# A nanobody against VC_2264

The binder covers a surface made mostly of strands and adjoining loops on VC_2264, a UPF0325 protein from Vibrio cholerae serotype O1. All structures and binding effects here are computed estimates, untested by experiment.

Target sequence: MFPHLVGLGINEPTQIERYSLRQEAHKDVLKIYFKKQKGELFAKSVKFKYPRQIKNVLVDSGSHQYKEVTEINRNLTLVIDELNKITKPEVMGEVDVKQKILNDLRHLEKVVASKIAEIEADLQKLN

Starting nanobody: QVQLVETGGGLVQTGGSLRLSCKASGRDFDDYDMGWFRQAPGKERDFVAKIDDDGITTTYADSVKGRFTISRDNASNMVYLLMNNLKPEDTAVYYCAARPILQLYSPYSDGNDYWGQGTQVTVSS

Co-folded model of the target and the binder:
Amino acid sequence: MFPHLVGLGINEPTQIERYSLRQEAHKDVLKIYFKKQKGELFAKSVKFKYPRQIKNVLVDSGSHQYKEVTEINRNLTLVIDELNKITKPEVMGEVDVKQKILNDLRHLEKVVASKIAEIEADLQKLN
Amino acid sequence: QVQLVETGGGLVQTGGSLRLSCKASGRDFDDYDMGWFRQAPGKERDFVAKIDDDGITTTYADSVKGRFTISRDNASNMVYLLMNNLKPEDTAVYYCAARPILQLYSPYSDGNDYWGQGTQVTVSS
Repeated sequence: MFPHLVGLGINEPTQIERYSLRQEAHKDVLKIYFKKQKGELFAKSVKFKYPRQIKNVLVDSGSHQYKEVTEINRNLTLVIDELNKITKPEVMGEVDVKQKILNDLRHLEKVVASKIAEIEADLQKLN
Repeated sequence: QVQLVETGGGLVQTGGSLRLSCKASGRDFDDYDMGWFRQAPGKERDFVAKIDDDGITTTYADSVKGRFTISRDNASNMVYLLMNNLKPEDTAVYYCAARPILQLYSPYSDGNDYWGQGTQVTVSS
């Protein structure tokens, strides 16, 4: 049913509760969390690191110019597709999408405010 | 294998603050999820806070949300628990805990949790 997860050594994919994906330097780090068993104080997890692939992509065919880009590992994308089938049994409704967008904007606002405070502090050092 | 040592416990008045520290020694600290648990006399060990290996993803027990902050410093192999607005019900032995993040087919994938010896926190009225 889930050949790419089984290929990673995960023999009971139905025991997966959630996953996270983050970027570290030039790697994507996939972390898979399993359902907590009775008596456990921590849920078990497993981590996989995938180097990104480097490609040269034509950006102007008239001048034959190429740009080096990094791409997500194809095996990782296949694994993520299987994980999404396990962990996301329902498609997000329109209200849920609006709330996620709003939450992302609020997060971005915090990041911008933090950067502004950093810049203001640096400017005070110049006076 | 990792060894954990907690410090920073003590006696504090209601409404006060303490910062607990946990020094980890041994194998790659960044391959562990870290947590704080507590045990009051005659009770089972309760979850307090958890921080993932990324140093960002945190989870708190409802009873401590907004008052406690977990953090970690992977460069110094330290985990911290900042406890503000302490209440008498926070009185317990606090334990630092580490769970290895498994790497399948690794010889180090034993799945055992590691625990410190604990530090006493007492909150007086």

Numbering is sequential along each chain and follows no antibody scheme. Every mutation is in the binder, and each design is built on and compared with the reference, the best design so far.

## CDR3 and the neighbouring loops

How do I to V at position 101, L to P at 104 and P to L at 107 change affinity? Together they are predicted to raise it, and this design becomes the reference. V101 keeps isoleucine's place against target K31, V46 and K47, while P104 retains target F48 but loses L8. Where proline had no steady contact, L107 reaches target G9, I10, F34 and V46. This added hydrophobic packing may explain the gain, though no mutation is tested alone.

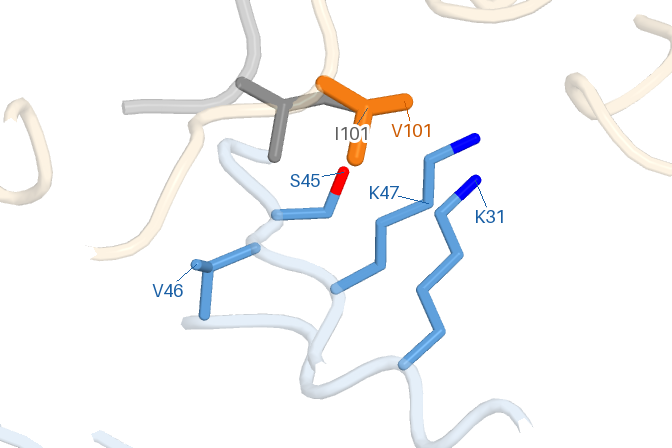
I to V at position 101 beside target K31, S45, V46 and K47, with the old side chain gray, the new one orange and target residues blue. Dashes in these pictures mark polar contacts in a single prediction; the text goes by what most predictions agree on, which may be fewer bonds.

Can D to P at position 53, L to I at 102 and Y to F at 108 be regarded as beneficial? No, they are predicted to be very detrimental, and no reliable complex emerges. In the reference, D53 forms salt bridges with target K31 and K47, L102 pairs its backbone with target S45 and K47, and Y108 hydrogen-bonds to the backbone of target N11. Proline removes a charge and phenylalanine a hydroxyl, but their effects cannot be separated from that of isoleucine.

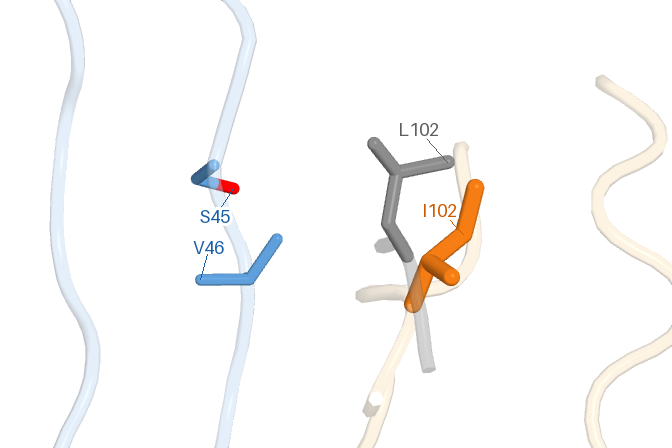
L to I at position 102, with target S45 and V46.

How does binding shift, if at all, with D to N at position 33, I to G at 56 and L to I at 107? Predicted binding shifts sharply downward, and the binder's placement becomes uncertain. Asparagine cannot keep D33's salt bridge to target K31, and isoleucine may fit L107's hydrophobic site differently. I56 has no steady contact, though glycine could loosen CDR2. Any of these might contribute.

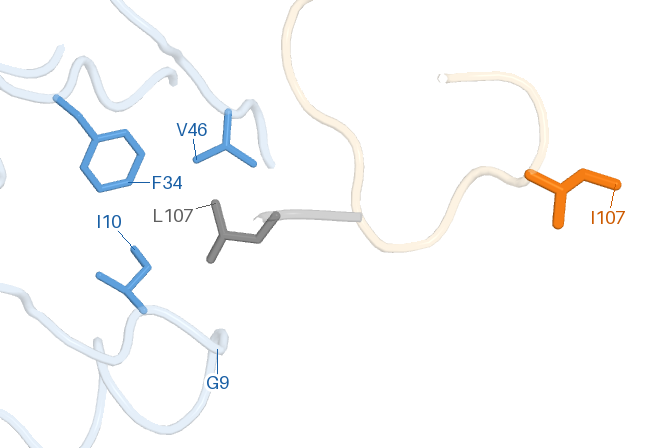
L to I at position 107, overlaid on the earlier design's pose, with target G9, I10, F34 and V46.

What effect does G to V at position 111 have on recognition of the target? Predicted recognition improves, and V111 joins the reference. Neither residue touches the target steadily, and binder L107 even loses target G9, so the contacts do not explain the gain. Valine may restrict the flexibility of CDR3.

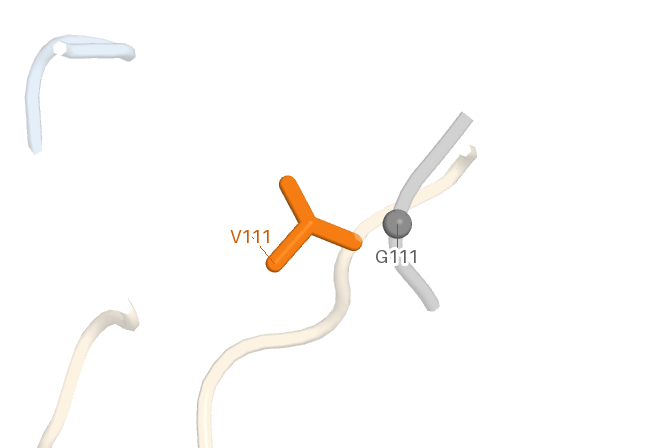
G to V at position 111, with no target residue near enough to draw.

Does Q to T at position 103 leave binding unchanged? Yes, predicted binding is about the same, and the reference keeps glutamine. Both side chains only graze target V46 and K47, so there is probably little to gain or lose.

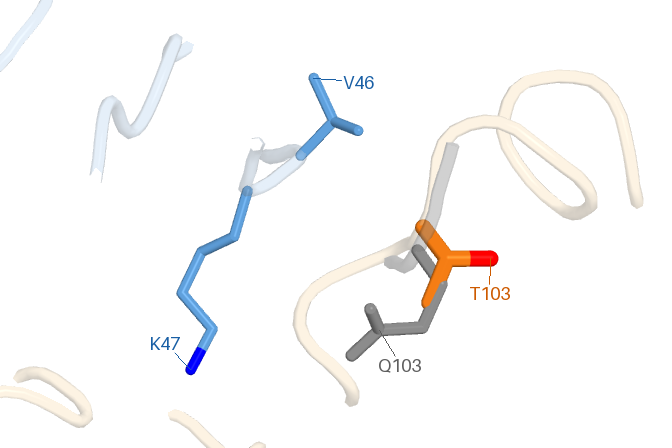
Q to T at position 103, with target V46 and K47.

## Around target F42, K31 and K47

Which binds more tightly, the reference or a design with D to S at position 33, R to D at 99 and Y to S at 108? The reference is predicted to, by far, and the new design finds no dependable pose. The mutations remove the side chains behind D33's salt bridge to target K31, R99's salt bridge to target E40 and Y108's hydrogen bonds to the backbone of target G9 and N11. D99 might also repel E40, but no single cause is isolated.

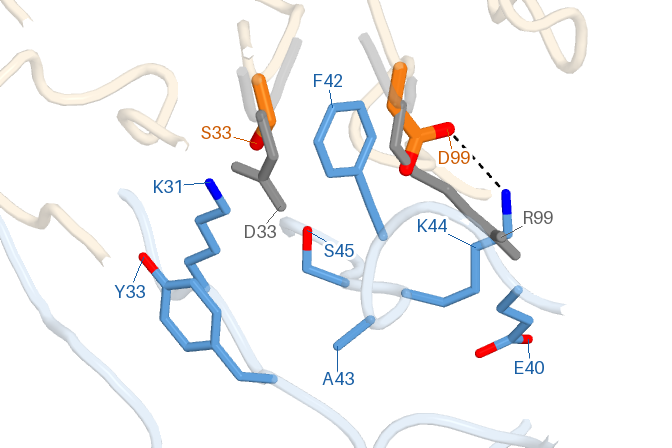
R to D at position 99 and D to S at 33, with target K31, Y33, E40, F42, A43, K44 and S45.

How do V to E at position 101 and Y to K at 108 change affinity? They probably lower it greatly. E101 gains salt bridges to target K31 and K47 but gives up valine's packing against K31 and V46, and binder D52 loses its own bridge to K31. K108 keeps none of tyrosine's contacts with target G9 and N11. The new charge pairs apparently cannot cover these losses.

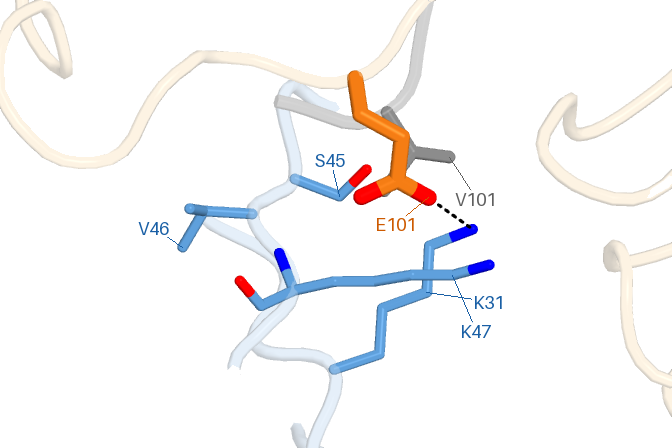
V to E at position 101, with target K31, S45, V46 and K47.

Can K to T at position 50, D to N at 53 and I to T at 56 be considered beneficial? No, the modelled effect is strongly detrimental. T50 still touches target F42 and removes a positive charge near target R18, while position 56 stays out of steady contact. N53, however, offers only a hydrogen bond to target K31 in place of salt bridges to K31 and K47. Binder L107 also loses target I10 and F34. The lost charge at 53 is a plausible contributor.

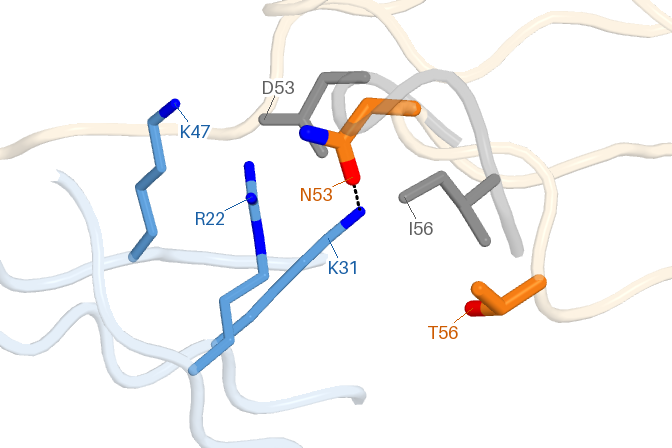
D to N at position 53 and I to T at 56, with target R22, K31 and K47.

Which way, if any, does binding shift with V to D at position 101? It is predicted to shift steeply downward. Aspartate forms salt bridges with target K31 and K47 and a hydrogen bond to S45, yet loses the packing against K31 and V46. As with glutamate, binder D52 loses its bridge to K31. This lone mutation suggests that an acid here sacrifices nonpolar contact and competes for lysines that already have partners.

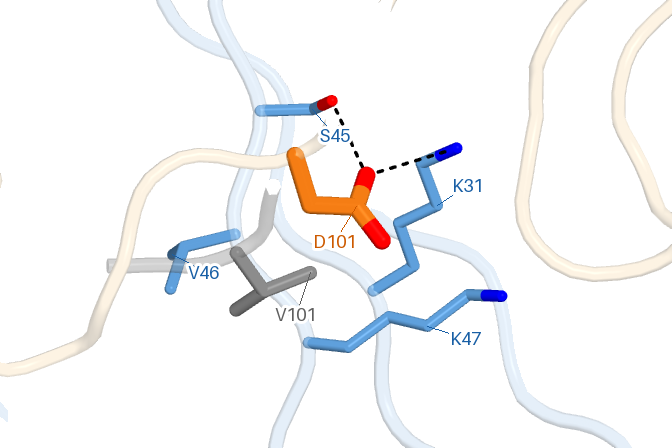
V to D at position 101, with target K31, S45, V46 and K47.

How do R to V at position 99 and Y to E at 105 affect recognition? Recognition improves in the model, and both mutations enter the reference. Arginine's salt bridge to target E40 and hydrogen bond to the F42 backbone disappear, while valine rests against both L41 and F42. Binder F47 gains contact with target F42, and binder D113 with target L41. Position 105 has no steady contact before or after. Better hydrophobic packing is a reasonable inference, though E105 may contribute indirectly.

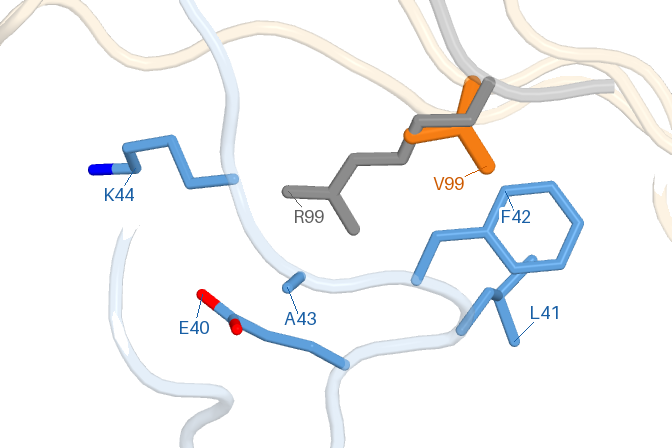
R to V at position 99, with target E40, L41, F42, A43 and K44.

## Along CDR3 and across to CDR2

Do Q to T at position 103 and D to N at 110 leave binding unchanged? Yes, the prediction is essentially unchanged, so neither is kept. Glutamine brushes target V46, threonine brushes V46 and K47, and position 110 makes no steady contact with or without its charge.

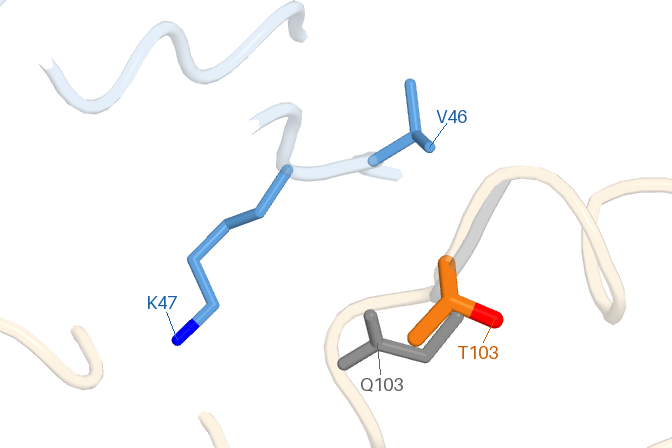
Q to T at position 103, beside target V46 and K47.

Which binds more tightly, the reference or a design with S to E at position 106? Neither, as they look equivalent in the model, and serine stays. Neither residue has a steady partner on the target, which may be why the added charge matters so little.

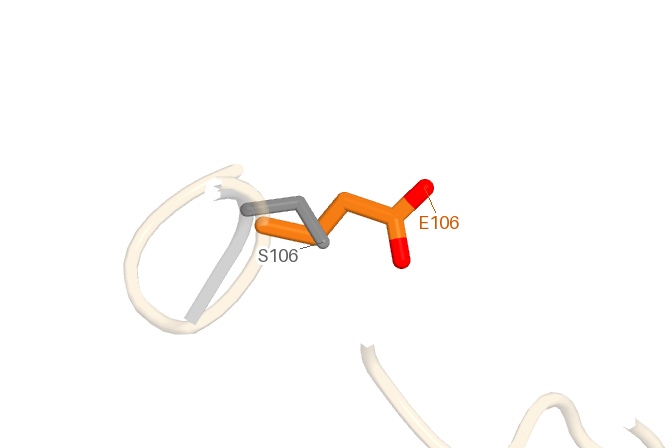
S to E at position 106, with no target residue close enough to show.

How do V to E at position 101 and P to M at 104 change affinity? They probably reduce it severely, and no credible bound arrangement is found. The reference has V101 against target K31, V46 and K47, and P104 against target F48. The result agrees with the earlier acids at 101, although replacing the rigid proline could also matter.

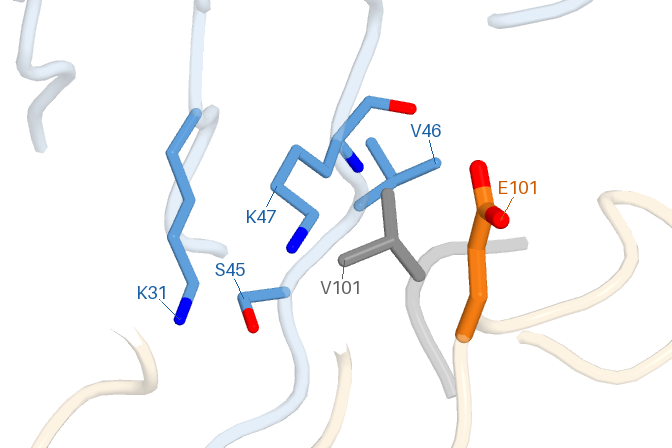
V to E at position 101, near target K31, S45, V46 and K47.

Can D to V at position 53 and D to E at 113 be regarded as beneficial? No, they are expected to be highly detrimental. V53 loses the salt bridges to target K31 and K47 and only skims R22 and K31. E113 trades packing against target L41 for glancing contact with L41 and F42. Binder D30 also loses its backbone hydrogen bond to target K47. Either mutation could be responsible.

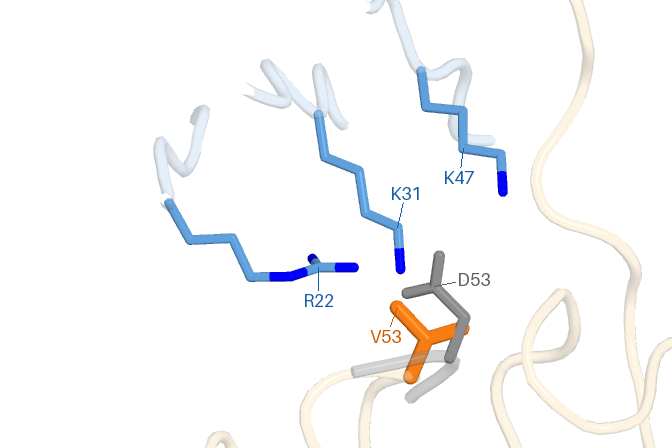
D to V at position 53, with target R22, K31 and K47.

How does binding shift, if at all, with D to Q at position 53? Computed binding shifts far downward. Glutamine touches and hydrogen-bonds to target K31, but the salt bridges to K31 and K47 vanish, as does binder D30's backbone bond to K47. This isolated mutation suggests that the negative charge matters, consistent with the designs carrying proline, asparagine or valine here.

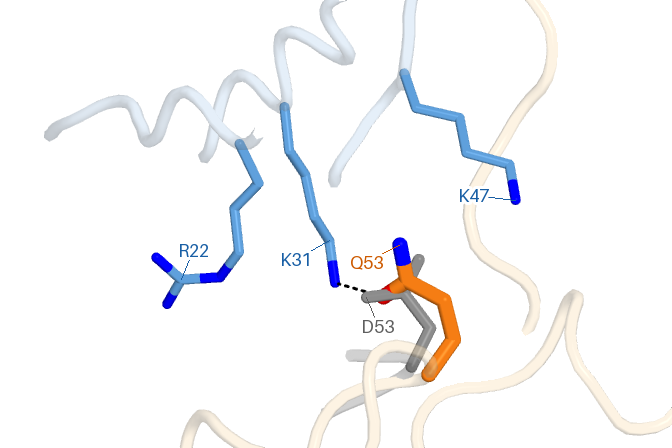
D to Q at position 53, with target R22, K31 and K47.

## The whole interface

The best design carries V99, V101, P104, E105, L107 and V111. It is predicted to bind far better than the starting nanobody, with moderate confidence in the modelled interface.

Final nanobody: QVQLVETGGGLVQTGGSLRLSCKASGRDFDDYDMGWFRQAPGKERDFVAKIDDDGITTTYADSVKGRFTISRDNASNMVYLLMNNLKPEDTAVYYCAAVPVLQPESLYSDVNDYWGQGTQVTVSS

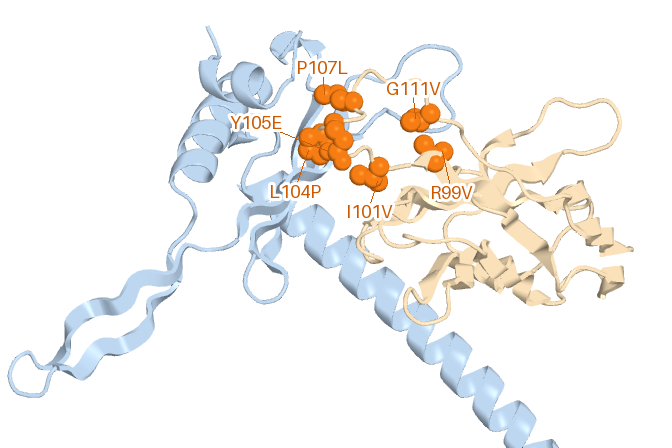
The final complex, with the target pale blue, the binder pale orange and side chains that differ from the start as orange spheres.

The predictions favor acidic residues in CDR1 and CDR2 facing target K31 and K47. The evidence is clearest for binder D53, which is accompanied by D31, D33 and D52. Beside these same lysines, position 101 favors a nonpolar side chain such as valine that also covers target V46.

The favored design surrounds target L41 and F42 with binder V99, F37, F47 and W115, and sets L107 against target I10, F34 and V46. It also keeps P104 on target F48, L102's backbone pairing with target S45 and K47, and Y108's hydrogen bond to target N11, although none of these is tested alone. Valine is preferred to glycine at 111 despite making no steady contact, while positions 103, 106 and 110 tolerate the mutations tried.

Above all, the predictions argue against removing the charge at binder position 53 or adding an acid at 101, even when that acid makes new salt bridges.